Target sequence: MKITIVCAGKIKEKYLRDGIAEYEKRLRPYADLRTIEITEERMKDKPSAAEKTETIRREGERLAAQVPQGAYIIVLDVGGAALSSEELSAKIDHLAVTGESHIVFLIGGPFGLADELRYRADLRLSFSHFTFPHQLIRLFLLEQIYRSFKISRGEPYHL

Starting binder sequence: MSFRERLADAHRREAGEEAYRFFRKFTRNGSLSDEEIERLRRALERRGFTLEIFYLFARIFLLFQ

Computed backbone of the complex, before any changes:
């Protein structure tokens, strides 16, 4: 199975990059994983509502350009479905059995994801109804993907 | 400072000191009582966090030895 994560922005903190790299290494036996980081828009410290909306739109266009046709599209969205680790694992297994060869996860920038991409999604996934630091979202997603494969294969994993 | 320590500091900063005390107990002992879980849930809610996010931090922390 091929998994692509398309996300706005780069991870600035070295320790987060190291953590992400470790998950990518651990995932190699389970999936062909790649990450595409699109350029995020520069933003003032206190952007106006109009500036936030334009940023979301421009980032959305760049994200959309990286989504291959025929991929199963999962967006990370605070308004999305809250799946347990078991439910996410079962979803990934089902996609593999039904012939879906490519899953794409979309992560918007700090101000959110464009509505067009949310409407195109085959699944809208939420980790929480509350916001948390954007740079941690990628790390959390990788942990959830890793746990899903551990569950699928009946392999022991903490927690 | 190691990855684990920086992650724990990020959790402490975001979720607060009370939740951090439970985080340390949970990551060292592997469990919390039902009463402790309820107290943790309330502490997390005051910061806009859920138990699900708390457990994600803990799983990541424990993965990196």
């Amino acid at each position: 199975m091929k998994i692509t994560i398309v996300c706005a922005g780069k991870i600035k903190e070295k320790y987060l990059r190291d953590g992400i790299a470790e998950y990518e290494k651990r995932l190699r036996p389970y999936a062909d994983l790649r990450t595409i980081e699109i350029t995020e828009e520069r933003m003032k410290d206190k952007p106006s509502a109009a500036e936030k909306t334009e940023t979301i739109r421009r980032e959305g266009e760049r994200l959309a350009a990286q989504v291959p046709q025929g991929a199963y599209i999962i967006v990370l969205d605070v308004g999305g479905a809250a799946l347990s680790s078991e439910e996410l694992s079962a979803k990934i297994d089902h996609l593999a059995v039904t012939g879906e060869s490519h899953i794409v996860f979309l992560i918007g920038g700090p101000f959110g994801l464009a509505d067009e991409l949310r409407y195109r999604a085959d699944l809208r996934l939420s980790f929480s109804h509350f916001t948390f630091p954007h740079q941690l979202i990628r790390l959390f997603l990788l942990e959830q993907i890793y746990r899903s494969f551990k569950i699928s294969r009946g392999e022991p994993y903490h927690l | 400072m190691s990855f684990r320590e920086r992650l724990a500091d990020a959790h402490r900063r975001e979720a607060g000191e009370e939740a951090y005390r439970f985080f340390r107990k949970f990551t060292r002992n592997g469990s919390l009582s039902d009463e402790e879980i309820e107290r943790l849930r309330r502490a997390l809610e005051r910061r806009g966090f859920t138990l699900e996010i708390f457990y994600l931090f803990a799983r990541i922390f424990l993965l990196f030895q």

The target is ribosomal RNA large subunit methyltransferase H from Bacillota, and the binder is a helical minibinder of 65 residues. The site on the target is built from helices and loops. It offers aromatic and aliphatic side chains, including Tyr15, Leu16, Phe132, Leu136, Leu139 and Phe140, along with charged ones such as Glu22, Arg26, Glu143 and Arg147.

Every structure and binding outcome here comes from computational prediction, not measurement. Each trial mutates the template, meaning the best design so far, and is compared with it.

## Trial 1: positions 3 and 60

What happens when the binder has glutamate in place of Phe3 and glycine in place of Ile60?

Result: Predicted affinity is lower. Neither the starting design nor the variant can be placed reliably on the target, so contacts cannot explain this. Both mutations remove hydrophobic side chains, from helices 1 and 4 respectively, and glycine also tends to destabilize helices. Either could be responsible.

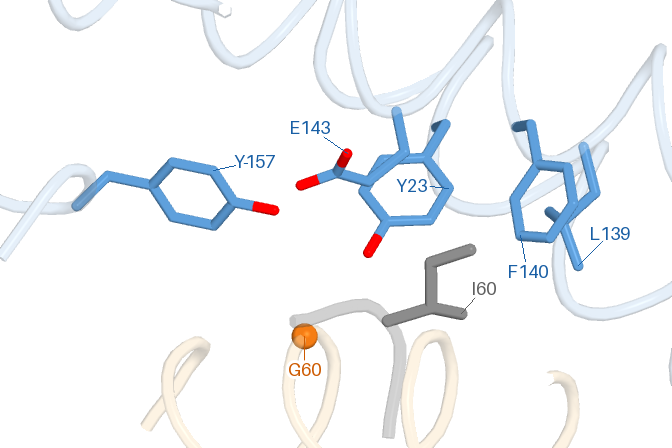
Glycine in place of binder Ile60, with the old side chain gray, the new residue orange, and target Tyr23, Leu139, Phe140, Glu143 and Tyr157 blue. In every panel, a dashed line is a polar contact in that particular model; the description keeps to bonds found in a majority of the models.

## Trial 2: position 26

How does the binder fare with tyrosine in place of Phe26, in helix 2?

Result: It underperforms the template in silico. The mutation only adds a hydroxyl to the ring, and with the binding position uncertain before and after, the reason is unclear.

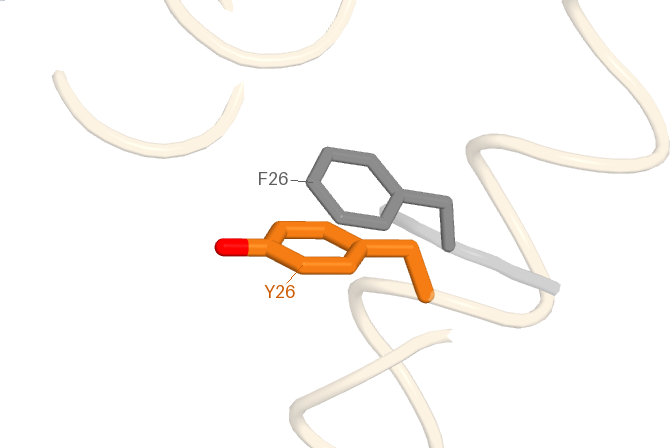
Tyrosine in place of binder Phe26, with the old binder laid onto the new pose and no target residue close enough to draw.

## Trial 3: position 52

What is the effect of methionine in place of Glu52, in the binder's helix 4?

Result: The variant has lower predicted affinity. A negative charge gives way to a flexible, nonpolar side chain, but neither design docks convincingly enough to tie the loss to a contact.

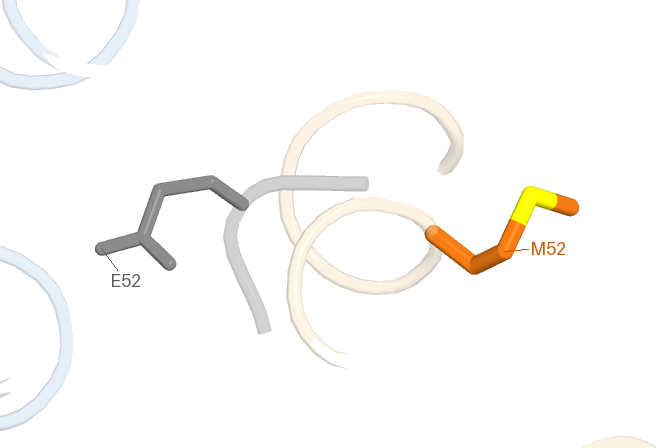
Methionine in place of binder Glu52, with the old binder overlaid on the new pose and no target residue in drawing range.

## Trial 4: position 7

What does aspartate in place of Leu7, in the binder's helix 1, do?

Result: This mutation underperforms in silico, and the pose remains unresolved. Aspartate is charged and a much poorer helix former than leucine, so it may unsettle the binder's own structure.

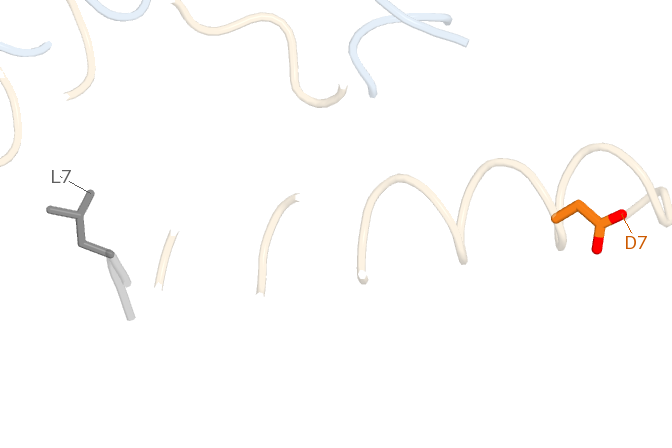
Aspartate in place of binder Leu7, with the old binder laid onto the new pose and no target residue near enough to show.

## Trial 5: position 52

How does leucine in place of the binder's Glu52 compare with the template?

Result: Predicted affinity is lower, again without a trustworthy pose. Methionine and leucine have both lost ground here, which suggests that this position prefers a polar side chain.

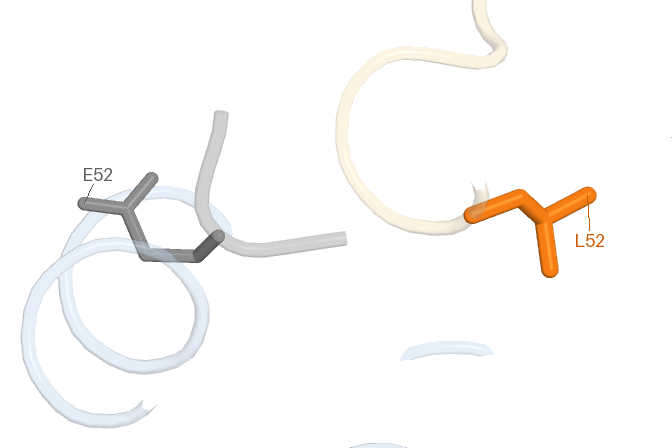
Leucine in place of binder Glu52, with the old binder superimposed on the new pose and no target residue close enough to draw.

## Trial 6: position 55

What follows from tryptophan in place of Tyr55, in the binder's helix 4?

Result: Predicted affinity is about the same, and the template is kept. Exchanging one aromatic side chain for a larger one leaves the binder's placement unsettled.

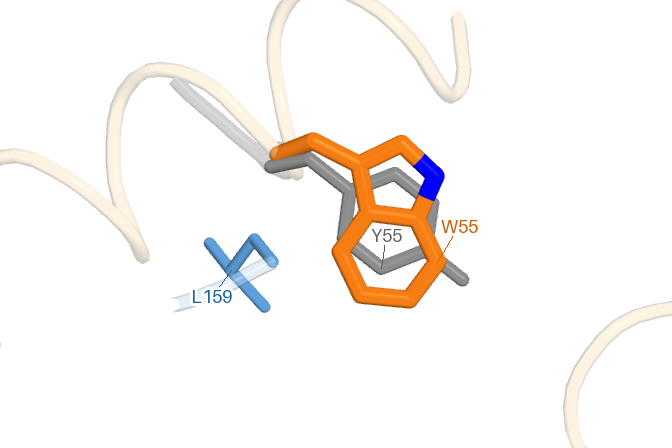
Tryptophan in place of binder Tyr55, shown with target Leu159.

## Trial 7: positions 48 and 50

What happens with valine in place of Gly48 and tyrosine in place of Thr50, both in a binder loop?

Result: The pair underperforms in silico. There is no dependable interface to inspect. Loops often rely on backbone angles that glycine adopts easily and valine does not, but the tyrosine could equally be the cause.

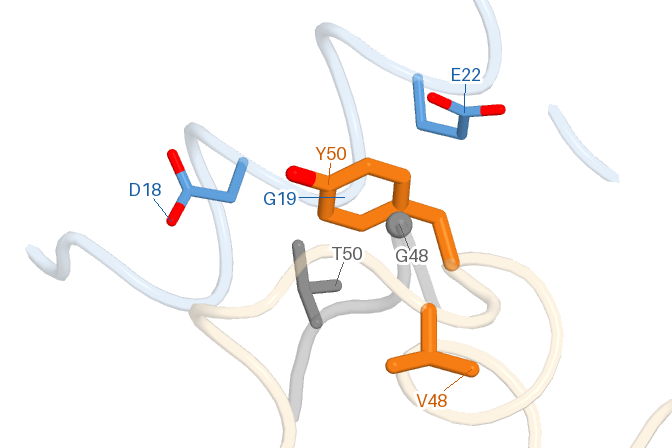
Valine in place of binder Gly48 and tyrosine in place of Thr50, with the old binder laid onto the new pose and target Asp18, Gly19 and Glu22 drawn.

## Trial 8: positions 7 and 14

How does the binder respond to isoleucine in place of Leu7 and asparagine in place of Glu14, both in helix 1?

Result: Predicted affinity is higher, and both mutations enter the template. For the first time, the binder takes a well-defined position on the target. Its Ile7 grazes target Leu139, and its Asn14 just reaches target Phe130.

Such light contacts hardly explain the gain. Isoleucine keeps position 7 hydrophobic while changing its shape, and asparagine removes a charge near a nonpolar patch. Either might help, and the trial does not separate them.

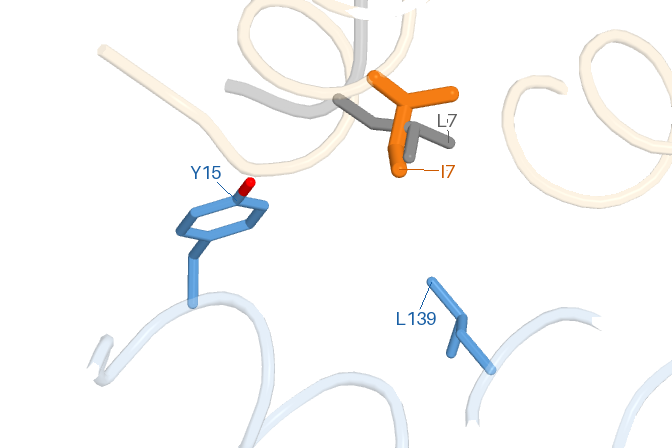
Isoleucine in place of binder Leu7, shown with target Tyr15 and Leu139.

## Trial 9: position 60

What does methionine in place of Ile60, in the binder's helix 4, do?

Result: Predicted affinity is far lower. In the template, Ile60 nestles against target Tyr23, Leu139, Phe140 and Glu143, whereas the variant has no reliable pose. Both side chains are hydrophobic, so shape probably matters: compact, branched isoleucine may fill this spot in a way that long, flexible methionine cannot.

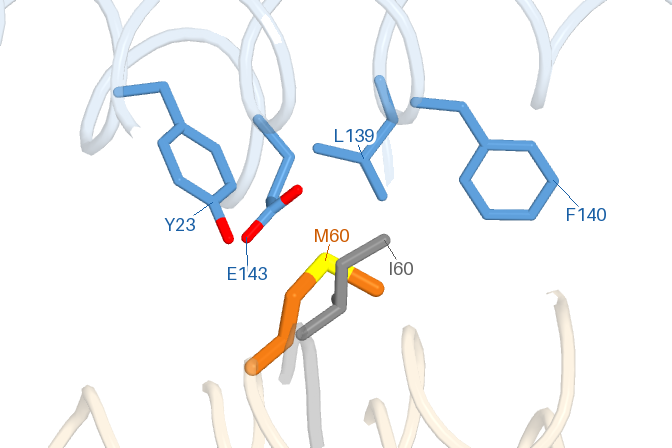
Methionine in place of binder Ile60, shown with target Tyr23, Leu139, Phe140 and Glu143.

## Trial 10: position 6

What is the effect of tyrosine in place of Arg6, in the binder's helix 1?

Result: The variant outperforms the template in silico by a wide margin and replaces it. Arg6 rests against target Tyr15, and Tyr6 keeps that contact while also reaching target Leu16 and Leu136. An aromatic ring plausibly suits this nonpolar surface better than a charged group does.

Other contacts shift too. Binder Met1 now meets target Tyr15, binder Phe3 meets target Leu16, and binder Ala10 meets target Leu136, while binder Leu62 leaves target Leu159. The gain may therefore reflect closer seating of helix 1 as a whole.

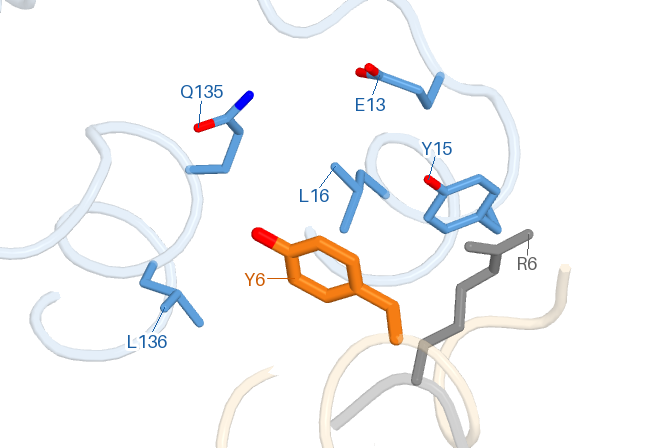
Tyrosine in place of binder Arg6, shown with target Glu13, Tyr15, Leu16, Gln135 and Leu136.

## Trial 11: position 56

How does the binder fare with glutamine in place of Leu56, in helix 4?

Result: The two designs perform about equally in silico, so leucine stays. Leu56 lies against target Phe140, Glu143 and Gln144, and glutamine retains only the Phe140 contact. The lost packing seems either to matter little or to be offset by having a polar side chain beside polar target residues.

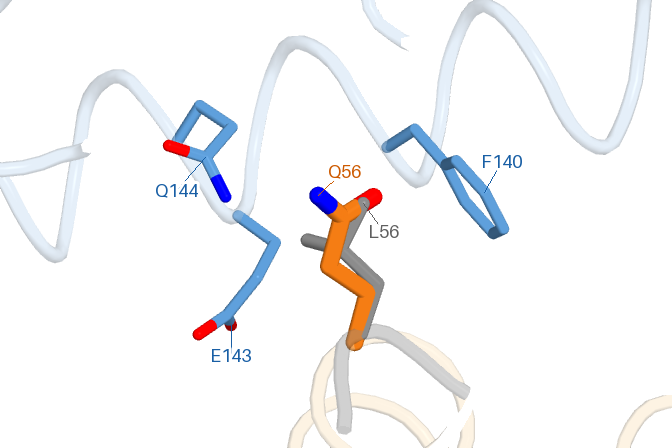
Glutamine in place of binder Leu56, shown with target Phe140, Glu143 and Gln144.

## Trial 12: positions 1 and 56

What happens with phenylalanine in place of Met1, at the binder's N terminus, and threonine in place of its Leu56?

Result: Predicted affinity is much lower. The template sets Met1 against target Tyr15 and Leu56 against target Phe140, Glu143 and Gln144, but the variant cannot be placed with confidence. Threonine's branching near the backbone may strain helix 4, or the rigid ring may fit poorly at the terminus. Neither mutation is tested alone.

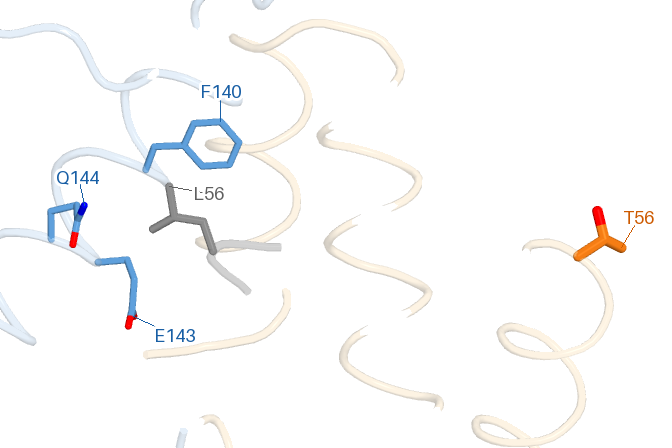
Threonine in place of binder Leu56, with the variant laid onto the earlier design's pose and target Phe140, Glu143 and Gln144 drawn.

## Trial 13: position 64

What follows from tryptophan in place of Phe64, in the binder's C-terminal loop?

Result: The mutation underperforms heavily in silico. Phe64 lies on target Gly19 and Glu22, and with tryptophan the complex loses its defined arrangement. Glycine lets a ring approach the target helix closely, and the larger indole may not fit the same space.

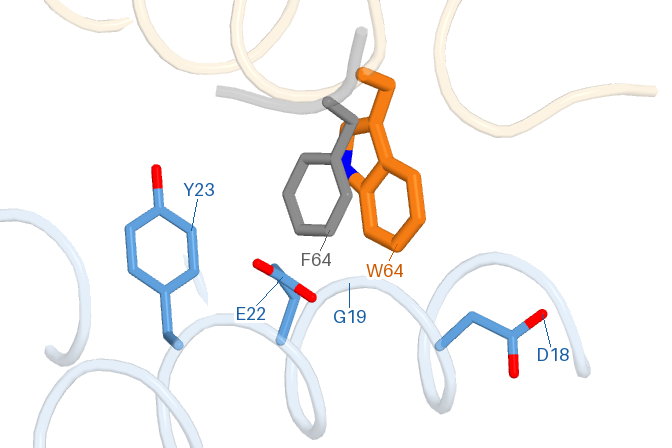
Tryptophan in place of binder Phe64, shown with target Asp18, Gly19, Glu22 and Tyr23.

## Trial 14: position 59

How does leucine in place of Arg59, in the binder's helix 4, compare?

Result: Predicted affinity is far lower, and the pose becomes uncertain. Arg59 forms a salt bridge with target Glu143 and also contacts target Arg147 and Leu159. Leucine removes a possible repulsion from Arg147 but gives up the salt bridge and arginine's reach, which appear to be worth much more.

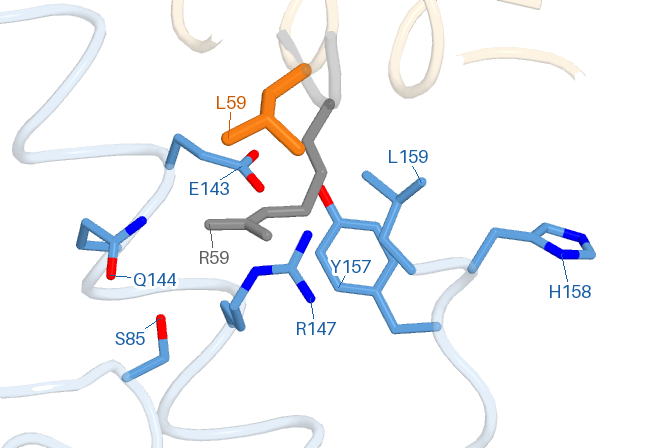
Leucine in place of binder Arg59, shown with target residues including Glu143, Arg147, Tyr157 and Leu159.

## Trial 15: position 49

What does methionine in place of Phe49, in the loop before the binder's helix 4, do?

Result: The variant has higher predicted affinity and becomes the template. Phe49 touches target Phe130 and Phe132, while Met49 touches only Phe130, so the contacts alone do not explain the improvement. A flexible side chain may let neighboring parts of the binder settle more comfortably.

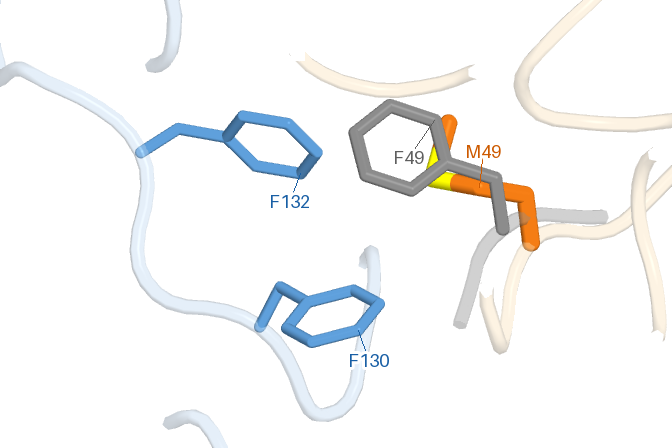
Methionine in place of binder Phe49, shown with target Phe130 and Phe132.

## Trial 16: positions 6 and 59

How does the binder respond to tryptophan in place of Tyr6 and histidine in place of Arg59?

Result: It greatly underperforms in silico. Trp6 keeps the tyrosine's partners and adds target Gln135. His59 hydrogen bonds to target Arg147 and to the backbone of target Leu159, but the salt bridge to target Glu143 and the packing against target Tyr157 disappear.

Elsewhere, binder Phe64 gains target Tyr23, binder Ile53 leaves target Phe127, and binder Leu63 loses its backbone hydrogen bond to target Arg26. Given trial 14, the missing salt bridge is a likely cause, although tryptophan may contribute.

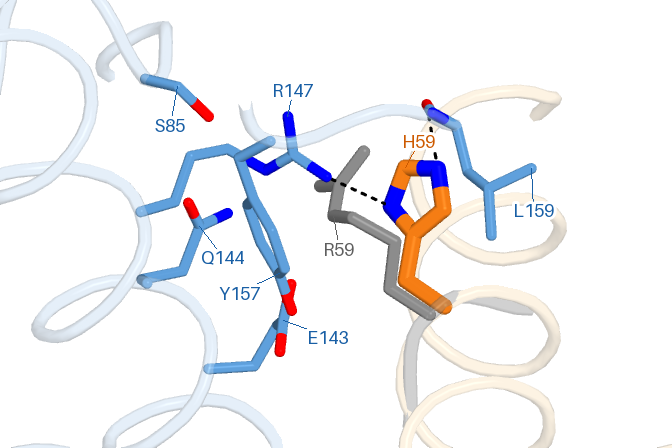
Histidine in place of binder Arg59, shown with target residues including Glu143, Arg147, Tyr157 and Leu159.

## Trial 17: position 52

What is the effect of threonine in place of the binder's Glu52?

Result: Predicted affinity is essentially unchanged, and glutamate stays. Glu52 only brushes target Ser84, and threonine makes no consistent target contact. This fits a peripheral position that accepts another polar residue, though the nonpolar replacements were tried on a different template.

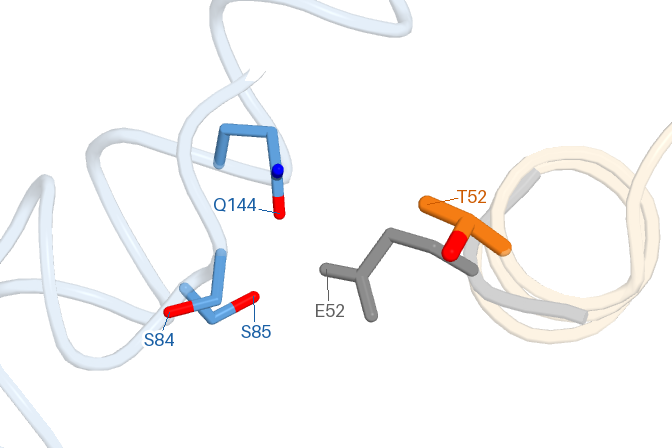
Threonine in place of binder Glu52, shown with target Ser84, Ser85 and Gln144.

## Trial 18: position 57

What happens with valine in place of Phe57, in the binder's helix 4?

Result: Predicted affinity is much lower. Phe57 spans target Phe132, Leu136 and Phe140, and the smaller valine no longer reaches Leu136. Binder Leu63 also loses its backbone hydrogen bond to target Arg26.

New hydrogen bonds form from binder Asn14 to target Thr131 and from binder Arg59 to the backbone of target Leu159. They apparently cannot make up for an underfilled hydrophobic patch.

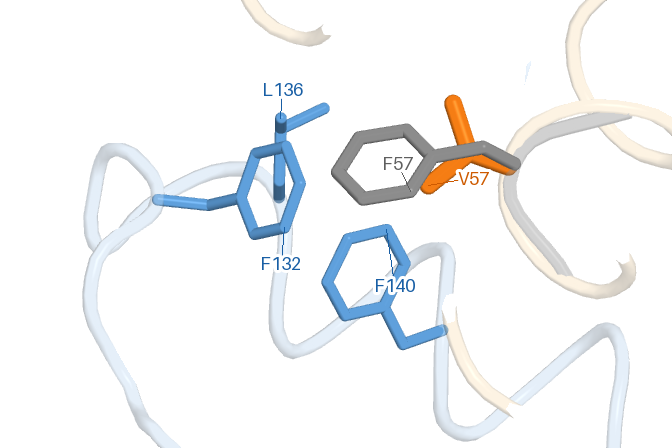
Valine in place of binder Phe57, shown with target Phe132, Leu136 and Phe140.

## Trial 19: positions 56 and 63

How does the binder fare with glutamine in place of Leu56 and, in its C-terminal loop, valine in place of Leu63?

Result: The pair outperforms the template in silico, and both mutations are kept. Gln56 retains leucine's contacts with target Phe140 and Gln144 but not Glu143. Val63 gives up target Gly19 while still lying against target Glu22, Tyr23 and Arg26, and it keeps the backbone hydrogen bond to Arg26. Binder Gln65 gains its own backbone hydrogen bond to that arginine, and binder Ile53 leaves target Phe127.

Glutamine alone makes little difference in trial 11, on an earlier template, which points to valine or the combination. A smaller residue at position 63 may let the binder's tail settle around target Arg26.

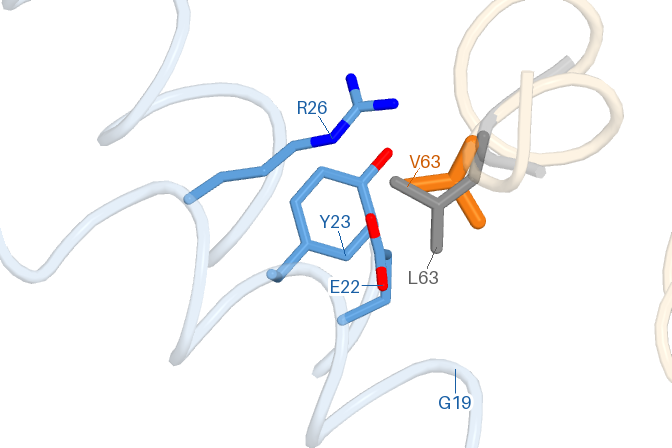
Valine in place of binder Leu63, shown with target Gly19, Glu22, Tyr23 and Arg26.

## The final design and what the predictions favor

The best design overall comes from trial 19: MSFREYIADAHRRNAGEEAYRFFRKFTRNGSLSDEEIERLRRALERRGMTLEIFYQFARIFLVFQ

It carries Tyr6, Ile7, Asn14, Met49, Gln56 and Val63. Its predicted affinity is far higher than that of the starting design, and its interface is modelled with confidence.

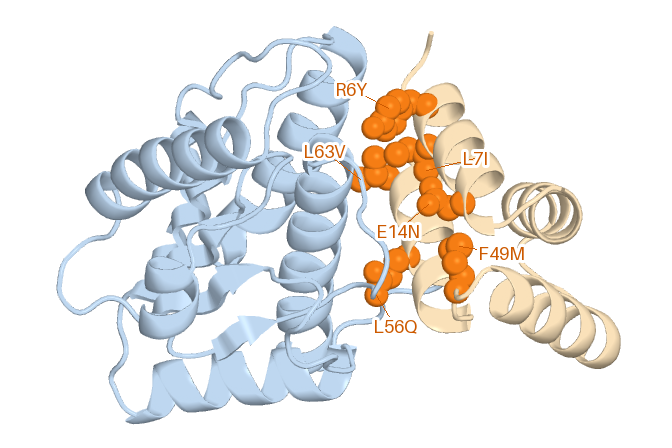
The whole final complex, with the target pale blue, the binder pale orange, and side chains that differ from the start as orange spheres.

The predictions favor a binder that covers the target's hydrophobic surface with helices 1 and 4. On helix 4, they favor a large aromatic at position 57 against target Phe132, Leu136 and Phe140, isoleucine at 60 against target Leu139 and Phe140, and arginine at 59 to pair with target Glu143. On helix 1, they favor tyrosine at 6, which joins binder Phe3 over target Tyr15 and Leu16.

Around this core, the preferred binder has methionine at 49 beside target Phe130 and phenylalanine at 64 over target Gly19, with its tail backbone hydrogen bonded to target Arg26. Binder Ile7 with Asn14, and Gln56 with Val63, are supported only as pairs.

The predictions argue against removing the salt bridge at binder position 59, shrinking 57, putting methionine at 60, enlarging the ring at 64, placing aspartate at 7, or making 52 nonpolar. They appear to reward side chains that fit this surface more than added bulk or extra hydrogen bonds.